# Minibinder mutants against the Dibbivirus tail assembly chaperone

The target is the tail assembly chaperone from Dibbivirus.

Target sequence: MNLHTFVIGEGETEKEYQMIQLDAFKANMYLLKLKGKIGKALSGGLDSEASNLMSLIDEKTIEEIIFPLMRDCALTCTSDKTKLDGKEGMNKIFTAETLDDFYLVAWEVVKFNFGPFISKMAKNLFGLELTEVSRLMKEKMKEVGKSGFATISTQNTGSGVQ

Starting binder: MGKLTKEQAERIANSIVNFLVYFADKLDTAEELAKNPKVIFVRKLVSLVLGIPEEELKEEFKEFFEEYKKNKAKQ

Predicted starting complex, target first:
């Protein structure tokens, strides 16, 4: 089994964690779920502009994917001798003061199990259009930053009305 | 399967920018943005998916935040 140890937090909130890499069958199951979530979050679905990257870390994703993934990786906060295999362990470790650390722990879990595959999947799924997305992202960041408005909407793009 | 339309590419770009605006409206400094765990999670994911070095994205997000806050304050 491949054991991974990492540290999250600073100073007094610093905690050590350990996990075991998923077996291939469980990894494939979670990968399919993540592929769907990442695709929807990035594209907003074909019929919606309201997509929000926050959906990757919403309650449903946490309950349906992240918590089971942490359990199946045998994630443990070793500094507190606490298994993160259910809400009891999660609530003990991630209090109101340290809840944001949950997202960093979740990233380490996802990266350790799927990092190279997510990169490869993105290239295969989007191909050369990733450069165009990057260009459009930078262009829109300049437009929105310069305007100071929360949303830039082009009324004549993607609407189907000409 | 694997090609993006212009509309899909624009929607992905908009999703990333809308995410940044959400936090730019809630946070006061670029340092707070860079240290925010949710922003860090999304920055790392965007870096991985789009193939942009994370340090480049960090700088792009900082430049956006500073420009957005400056111009919003002028309204």
């Amino acid at each position: 089994m491949n054991l991974h140890t990492f540290v999250i937090g600073e100073g007094e909130t610093e905690k050590e964690y350990q996990m075991i890499q998923l077996d291939a069958f469980k990894a494939n199951m979670y990968l399919l779920k993540l592929k769907g979530k990442i695709g929807k979050a990035l594209s907003g679905g074909l019929d919606s502009e309201a997509s929000n990257l926050m959906s990757l870390i919403d309650e449903k994703t946490i309950e349906e994917i992240i918590f089971p993934l942490m359990r199946d990786c045998a994630l443990t906060c070793t500094s507190d001798k606490t298994k993160l295999d259910g809400k009891e362990g999660m609530n003990k470790i991630f209090t109101a003061e340290t809840l944001d650390d949950f997202y960093l722990v979740a990233w380490e879990v996802v990266k350790f199990n799927f990092g190279p595959f997510i990169s490869k999947m993105a290239k295969n799924l989007f191909g050369l259009e990733l450069t165009e997305v990057s260009r459009l992202m930078k262009e829109k960041m300049k437009e929105v930053g310069k305007s100071g408005f929360a949303t830039i909407s082009t009324q004549n793009t993607g609407s189907g009305v000409q | 399967m694997g090609k993006l339309t212009k509309e899909q590419a624009e929607r992905i770009a908009n999703s990333i920018v809308n995410f940044l605006v959400y936090f730019a409206d809630k946070l006061d400094t670029a340092e707070e943005l860079a240290k925010n765990p949710k922003v860090i999670f999304v920055r790392k994911l965007v870096s991985l998916v789009l193939g942009i070095p994370e340090e480049e994205l960090k700088e792009e997000f900082k430049e956006f935040f500073e420009e957005y806050k400056k111009n919003k304050a002028k309204q």

Every structure and binding outcome here is a computational prediction, not a measurement.

## p.Val42Ile + p.Phe65His

Binder Val42, in helix 3, rests against target Leu53, while Phe65, in helix 4, makes no lasting contact. The pair is predicted to be beneficial and becomes the parent sequence. Ile42 also reaches target Leu56, and binder Glu60 gains a salt bridge to target Lys138. The extra methyl may fill hydrophobic space, though His65, still out of contact, could contribute indirectly.

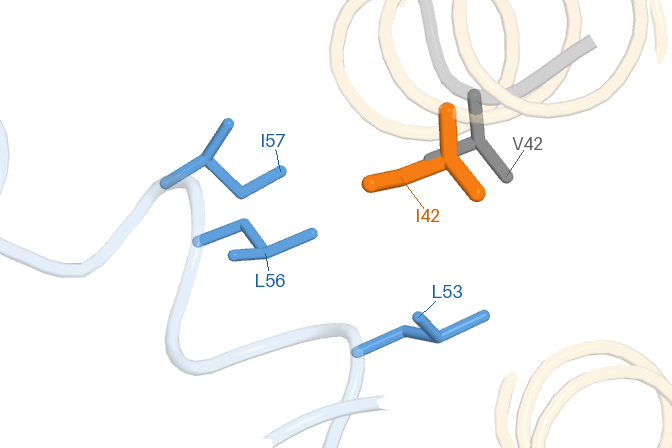
p.Val42Ile beside target Leu53, Leu56 and Ile57, with the old side chain gray, the new one orange and target residues blue. Here and below, any dashes link polar atoms that lie close in one sampled model; the description keeps to bonds found in a majority of the models.

## p.Arg11Lys + p.Lys38Pro

Arg11, in helix 1, touches target Ser43 and Gly45; Lys38, in helix 3, touches target Ile57 and Tyr103. Predicted affinity decreases. Lys11 keeps only Ser43. Pro38 keeps both partners, but proline may strain the helix.

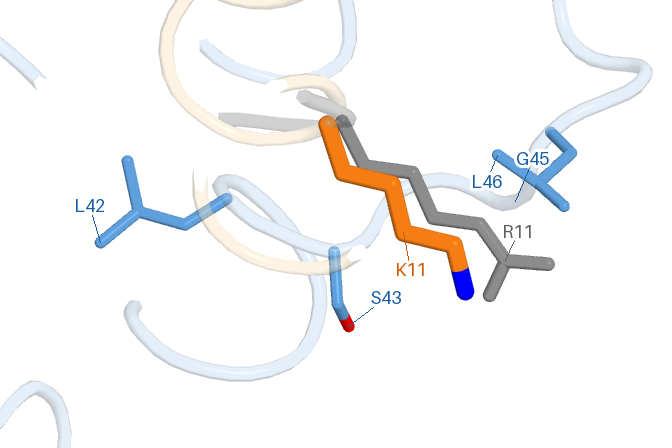
p.Arg11Lys near target Leu42, Ser43, Gly45 and Leu46.

## p.Leu45Trp + p.Leu48Ile

These helix 3 leucines meet target Trp107 and Ile118, respectively. The mutant is predicted to bind more weakly. Trp45 reaches further, to target residues including Leu34, Ile38 and Val110, and Ile48 adds Trp107 and Gly115. More contact need not mean better fit: the indole may crowd this hydrophobic patch.

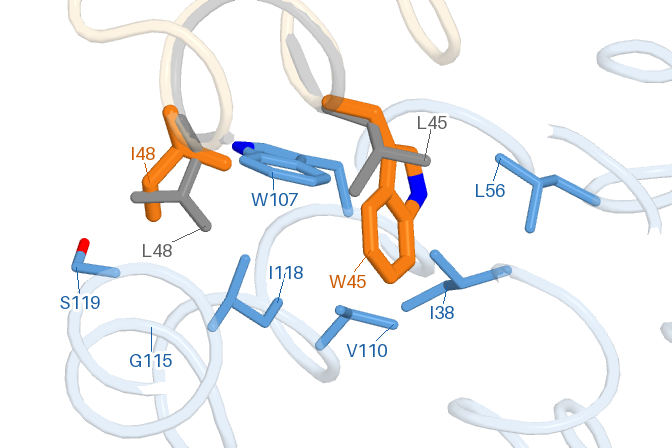
p.Leu45Trp + p.Leu48Ile among target Ile38, Trp107, Val110 and Ile118.

## p.Ile16Leu + p.Tyr68Trp

Ile16, in helix 1, contacts target Leu53 and Met137; Tyr68, in helix 4, covers target Val144, Gly145, Gly148 and Phe149. A large predicted loss follows. Leu16 keeps its partners, Trp68 trades Gly145 for Ala150, and the Glu60 salt bridge disappears. Both sites may be sensitive to shape.

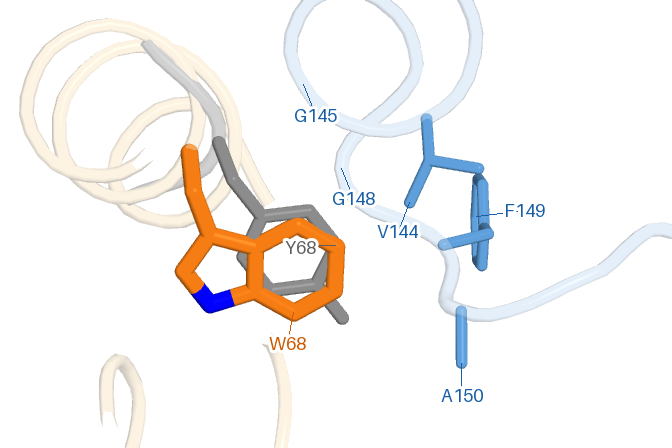
p.Tyr68Trp against target Val144, Gly145, Gly148, Phe149 and Ala150.

## p.Lys6Ala + p.Leu20Lys

In helix 1, Lys6 grazes target Glu132 and Leu20 lies against target Met141. The mutant is predicted to be strongly deleterious. Neither replacement holds a contact. Putting a charge where leucine met a nonpolar methionine is the likelier cause.

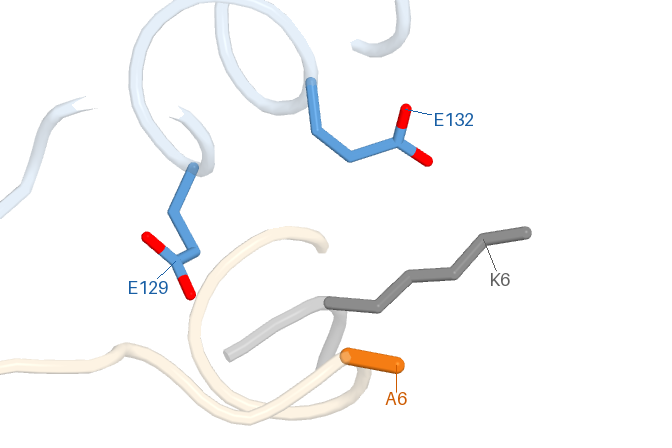
p.Lys6Ala near target Glu129 and Glu132.

## p.Phe19Tyr + p.Glu67Gln

Phe19, in helix 1, sits on target Leu53 and Met54, and Glu67, in helix 4, on target Gly145. This mutant is inferior by the score. Both replacements keep those partners, although binder Tyr68 loses Gly145. The added hydroxyl may suit its nonpolar neighbors poorly, but the contacts offer no clear explanation.

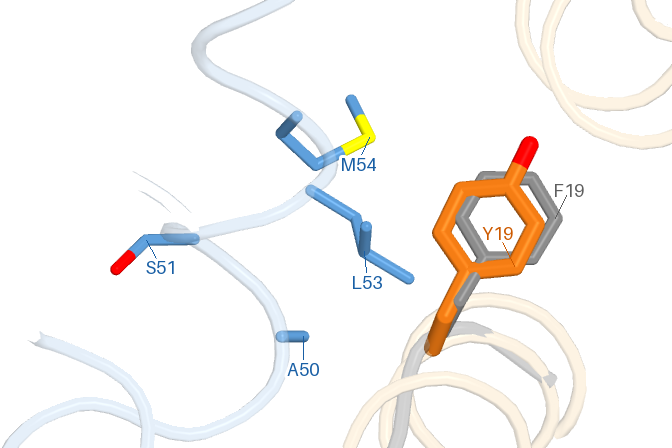
p.Phe19Tyr beside target Ala50, Ser51, Leu53 and Met54.

## p.Asn14Ile + p.Asn18Phe

In helix 1, Asn14 hydrogen-bonds to target Lys140 and touches Leu46 and Ile152; Asn18 skims target Gly45, Ser51 and Ile152. Predicted affinity falls sharply. Ile14 still touches Lys140 but cannot form the hydrogen bond, and Phe18 only brushes target Glu49. The mutant seems to give up a polar interaction while burying little in return.

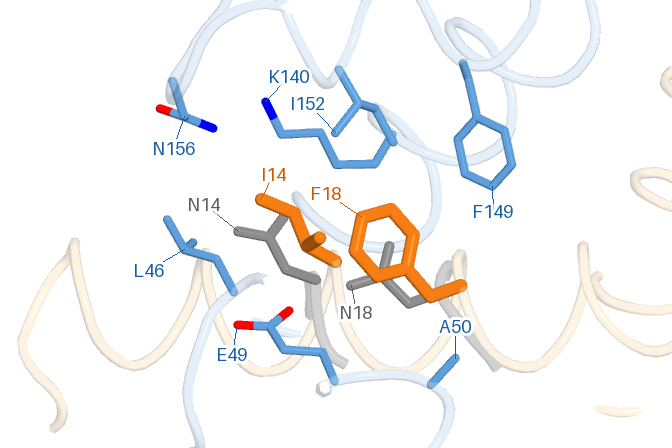
p.Asn14Ile + p.Asn18Phe near target Leu46, Glu49, Lys140 and Ile152.

## p.Glu56Tyr + p.Glu67Lys

In helix 4, Glu56 forms a salt bridge with target Lys138, and Glu67 touches target Gly145. The result is a predicted loss. Tyr56 hardly reaches Lys138, while Lys67 stays on Gly145. Removing both acids probably makes this helix a poorer match for a lysine-rich stretch of the target.

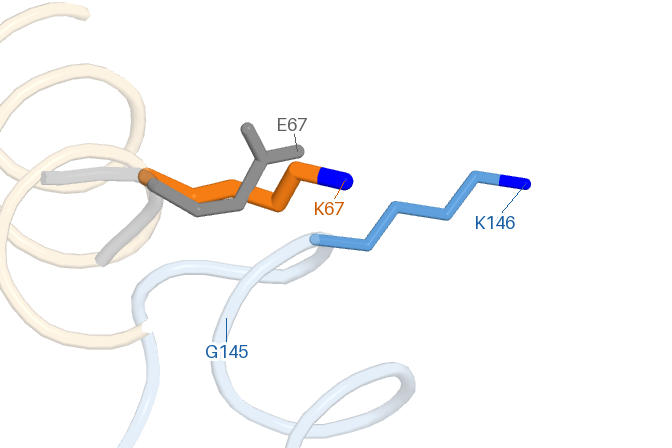
p.Glu67Lys next to target Gly145 and Lys146.

## p.Glu10Asn + p.Val49Trp

Glu10, in helix 1, pairs with the charge of target Lys140; Val49, in helix 3, lightly touches target Ile118, Ala122 and Leu130. Weaker binding is predicted. Asn10 substitutes a hydrogen bond for the salt bridge, and Trp49 contacts only Ile118, perhaps being too bulky to settle in.

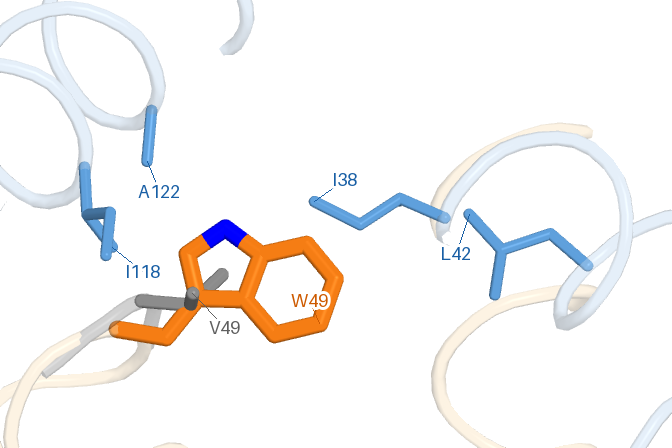
p.Val49Trp among target Ile38, Leu42, Ile118 and Ala122.

## p.Ala9Gln + p.Arg11Gln

In helix 1, Ala9 only just reaches target Glu132, Val133 and Leu136, while Arg11 contacts target Ser43 and Gly45. The mutant is predicted to bind more tightly and takes over as the parent sequence. Gln9 lies against target Glu129, Glu132 and Val133, Gln11 makes only glancing contacts, and binder Val49 and Leu50 now engage target Leu130. The longer side chain at position 9 plausibly fills a gap.

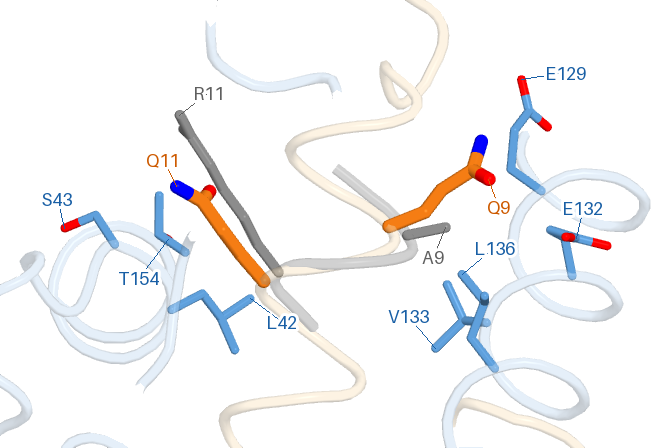
p.Ala9Gln + p.Arg11Gln with target Leu42, Ser43, Glu129, Glu132 and Val133.

## p.Asn18Ser + p.Leu48Ile

Asn18 lightly touches target Ser51, Thr151 and Ser153; Leu48 now contacts target Trp107, Gly115 and Ile118. The pair is predicted to be deleterious. Ser18 remains peripheral, and Ile48 keeps Trp107 but exchanges the other two for Ser119. Both mutants carrying Ile48 show predicted losses, hinting that leucine's shape fits better, though neither isolates the change.

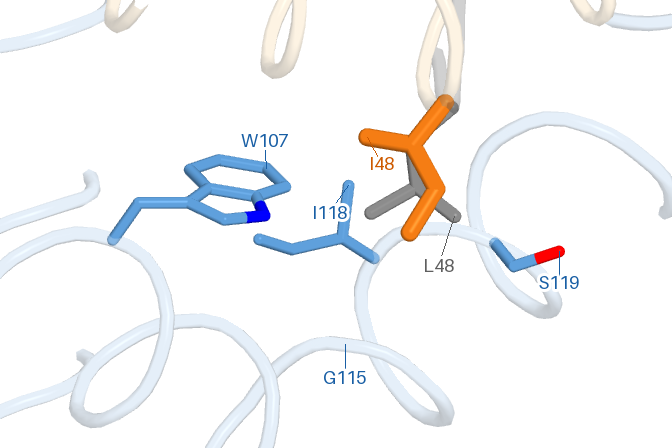
p.Leu48Ile beside target Trp107, Gly115, Ile118 and Ser119.

## p.Phe64Val + p.Asn71Thr

In helix 4, Phe64 covers target Met141, Val144 and Gly145, and Asn71 hydrogen-bonds to the target backbone at Gly145 and Lys146. Predicted affinity drops steeply. The binder shifts position, Val64 meets Met137 and Met141, and Thr71 makes neither hydrogen bond. The shorter side chains apparently cannot anchor this helix as before.

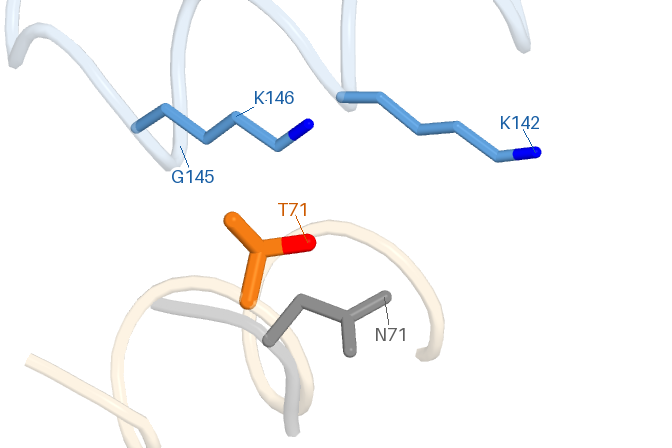
p.Asn71Thr near target Lys142, Gly145 and Lys146, with the old binder overlaid on the new pose.

## p.Gln9Ile + p.Pro37Gly

Gln9 contacts target Glu129, Glu132 and Val133; Pro37, in helix 3, contacts target Asp100 and Tyr103. A predicted gain makes this the new parent sequence. Ile9 keeps the same partners and may suit the nonpolar Val133 better. Gly37 forms a backbone hydrogen bond to Asp100, possibly using the amide hydrogen that proline lacks. Binder Leu4 also gains a backbone hydrogen bond to target Glu129.

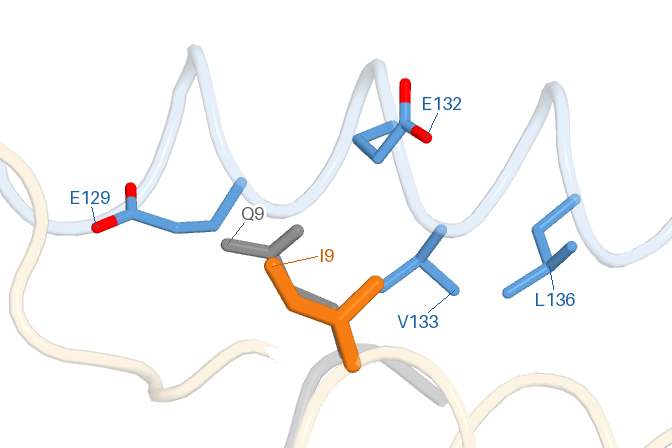
p.Gln9Ile against target Glu129, Glu132, Val133 and Leu136.

## p.Glu10Met + p.Phe41Tyr

Glu10 touches target Leu136 and forms its salt bridge with Lys140. Phe41, in helix 3, nestles among target Ile57, Tyr103, Ala106 and Trp107. The mutant is far inferior by the score. It cannot be placed reliably on the target, so its contacts are unknown. Forcing a hydroxyl into a hydrophobic pocket is one possible cause.

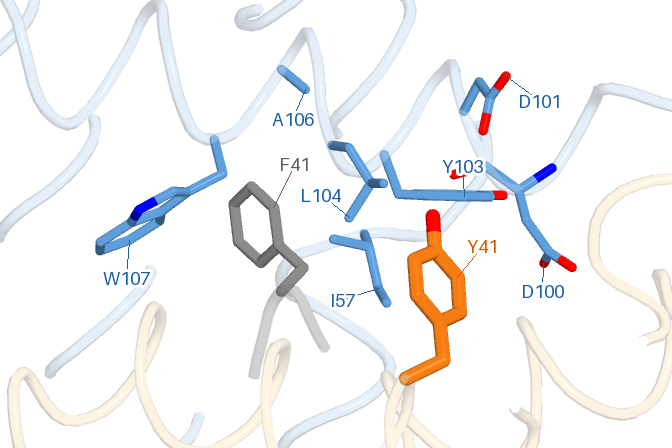
p.Phe41Tyr near target Ile57, Tyr103, Ala106 and Trp107, with the mutant overlaid on the earlier pose.

## p.Lys3Asp + p.Val17Gln

Lys3, in the N-terminal loop, grazes target Phe126 and Glu129; Val17, in helix 1, meets target Lys140 and Val144. Much weaker binding is predicted. Gln17 keeps both partners and adds a hydrogen bond to the Lys140 backbone, but Asp3 loses contact, and binder Leu4 and Ile9 lose interactions with Glu129. Charge repulsion from Asp3, or a polar group beside Val144, could be responsible.

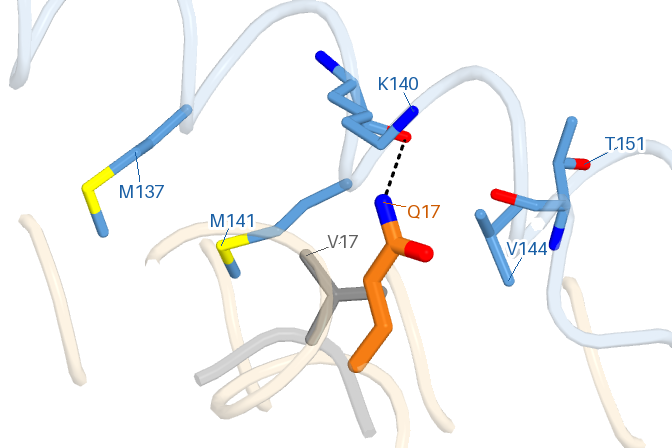
p.Val17Gln among target Met137, Lys140, Met141 and Val144.

## p.Glu10Lys + p.Phe23Val

Glu10 engages target Leu136 and Lys140, and Phe23, in helix 1, touches target Met54. The pair is predicted to be roughly neutral, and the parent sequence stays. Lys10 merely brushes Leu136, and Val23 has no stable partner. Neither the salt bridge nor the Phe23 contact therefore looks essential.

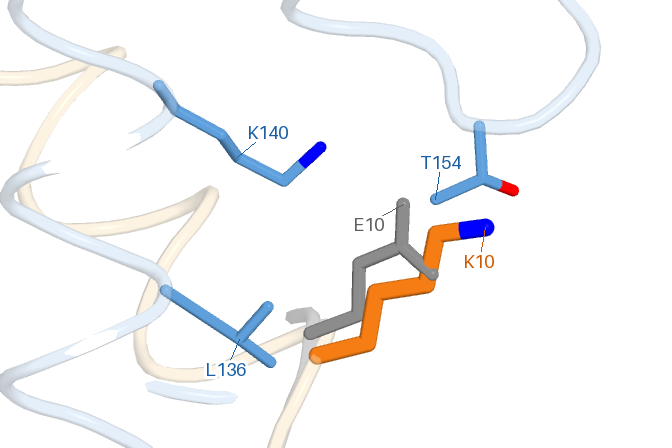
p.Glu10Lys near target Leu136, Lys140 and Thr154.

## p.Gly37Pro + p.Lys38Val

Gly37 hydrogen-bonds to target Asp100, and Lys38 lies along target Met54, Ile57 and Tyr103. Predicted affinity decreases. Val38 keeps those partners, but restoring proline removes the hydrogen bond, and binder Phe41 loses Tyr103. This supports a role for Gly37, although valine's poor helix propensity could also matter.

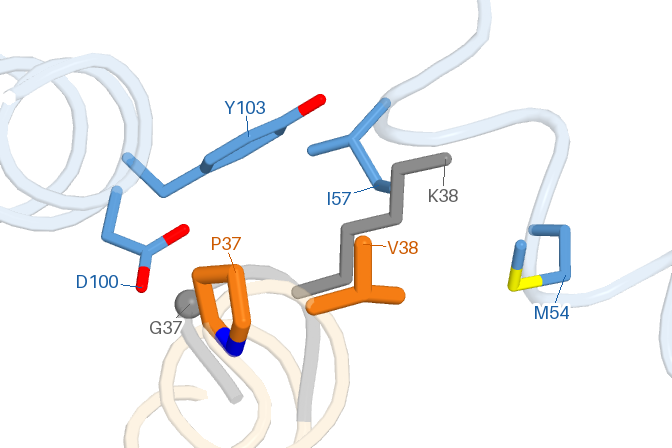
p.Gly37Pro + p.Lys38Val beside target Met54, Ile57, Asp100 and Tyr103.

## p.Leu4Phe + p.Lys38Arg

Leu4, in the N-terminal loop, touches target Phe126 and hydrogen-bonds through its backbone to Glu129; Lys38 contacts target Met54, Ile57 and Tyr103. The outcome is a predicted loss. Arg38 keeps the same neighbors, while Phe4 lies on Leu125 and Phe126 without the hydrogen bond. Binder Val49 and Leu50 lose target Leu130, suggesting that the ring disturbs nearby packing.

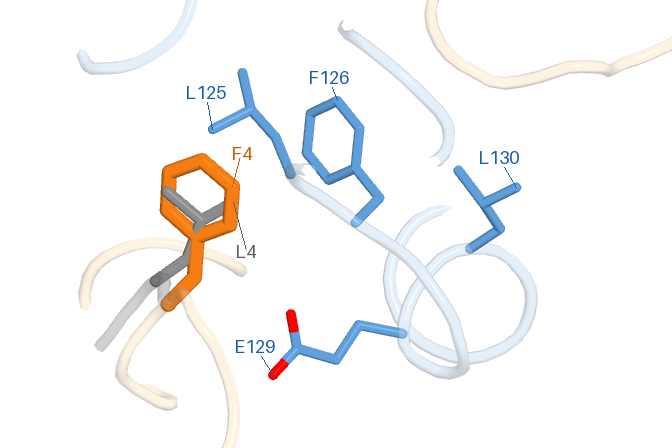
p.Leu4Phe near target Leu125, Phe126, Glu129 and Leu130.

## p.Glu10Ile + p.Glu56Ile

Glu10 and Glu56 form salt bridges with target Lys140 and Lys138, respectively. The mutant is predicted to bind more weakly. Both bridges vanish, and the isoleucines offer little beyond a glancing contact between Ile10 and target Leu136. Since an earlier mutant tolerates losing the Glu10 bridge, Glu56 may matter more.

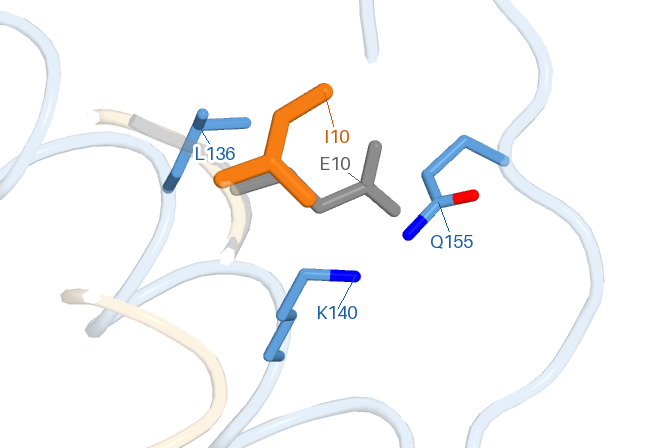
p.Glu10Ile near target Leu136, Lys140 and Gln155.

## The resulting design

The best design carries p.Ala9Ile + p.Arg11Gln + p.Pro37Gly + p.Val42Ile + p.Phe65His. It is far superior to the starting binder by the score, with a confidently predicted interface.

Final binder: MGKLTKEQIEQIANSIVNFLVYFADKLDTAEELAKNGKVIFIRKLVSLVLGIPEEELKEEFKEFHEEYKKNKAKQ

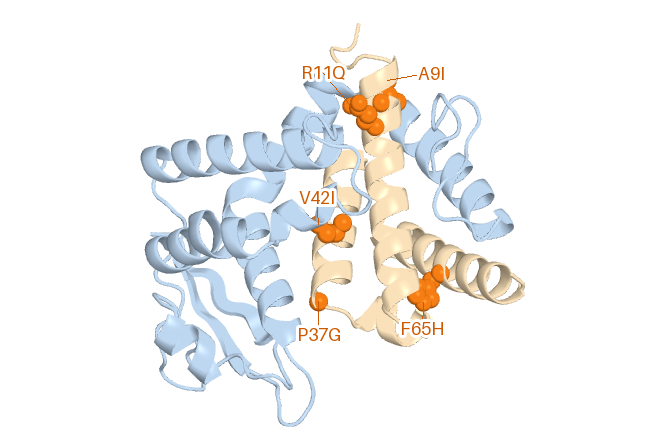
The final complex, with the target pale blue, the binder pale orange and side chains that differ from the start as orange spheres.

## What the predictions favor

Changes always come in pairs, so single-position preferences are inferences. The predictions favor closely fitted hydrophobic side chains on the binder: Phe41, Leu45 and Leu48 around target Trp107, Ile42 on target Leu53, Ile9 on target Val133, and Ile16, Val17 and Leu20 along target Met137 to Val144. Binder Phe64 and Tyr68 supply aromatic cover around target Gly145.

The favored polar contacts run from binder Asn14 to target Lys140, Glu56 and Glu60 to target Lys138, Asn71 to the target backbone at Gly145 and Lys146, and the backbones of Leu4 and Gly37 to target Glu129 and Asp100. Binder positions 10 and 23 appear more forgiving.

The predictions argue against tryptophan at binder positions 45, 49 and 68, polar groups at 17, 19, 20 and 41, proline at 37 or 38, and shorter side chains at 64 and 71.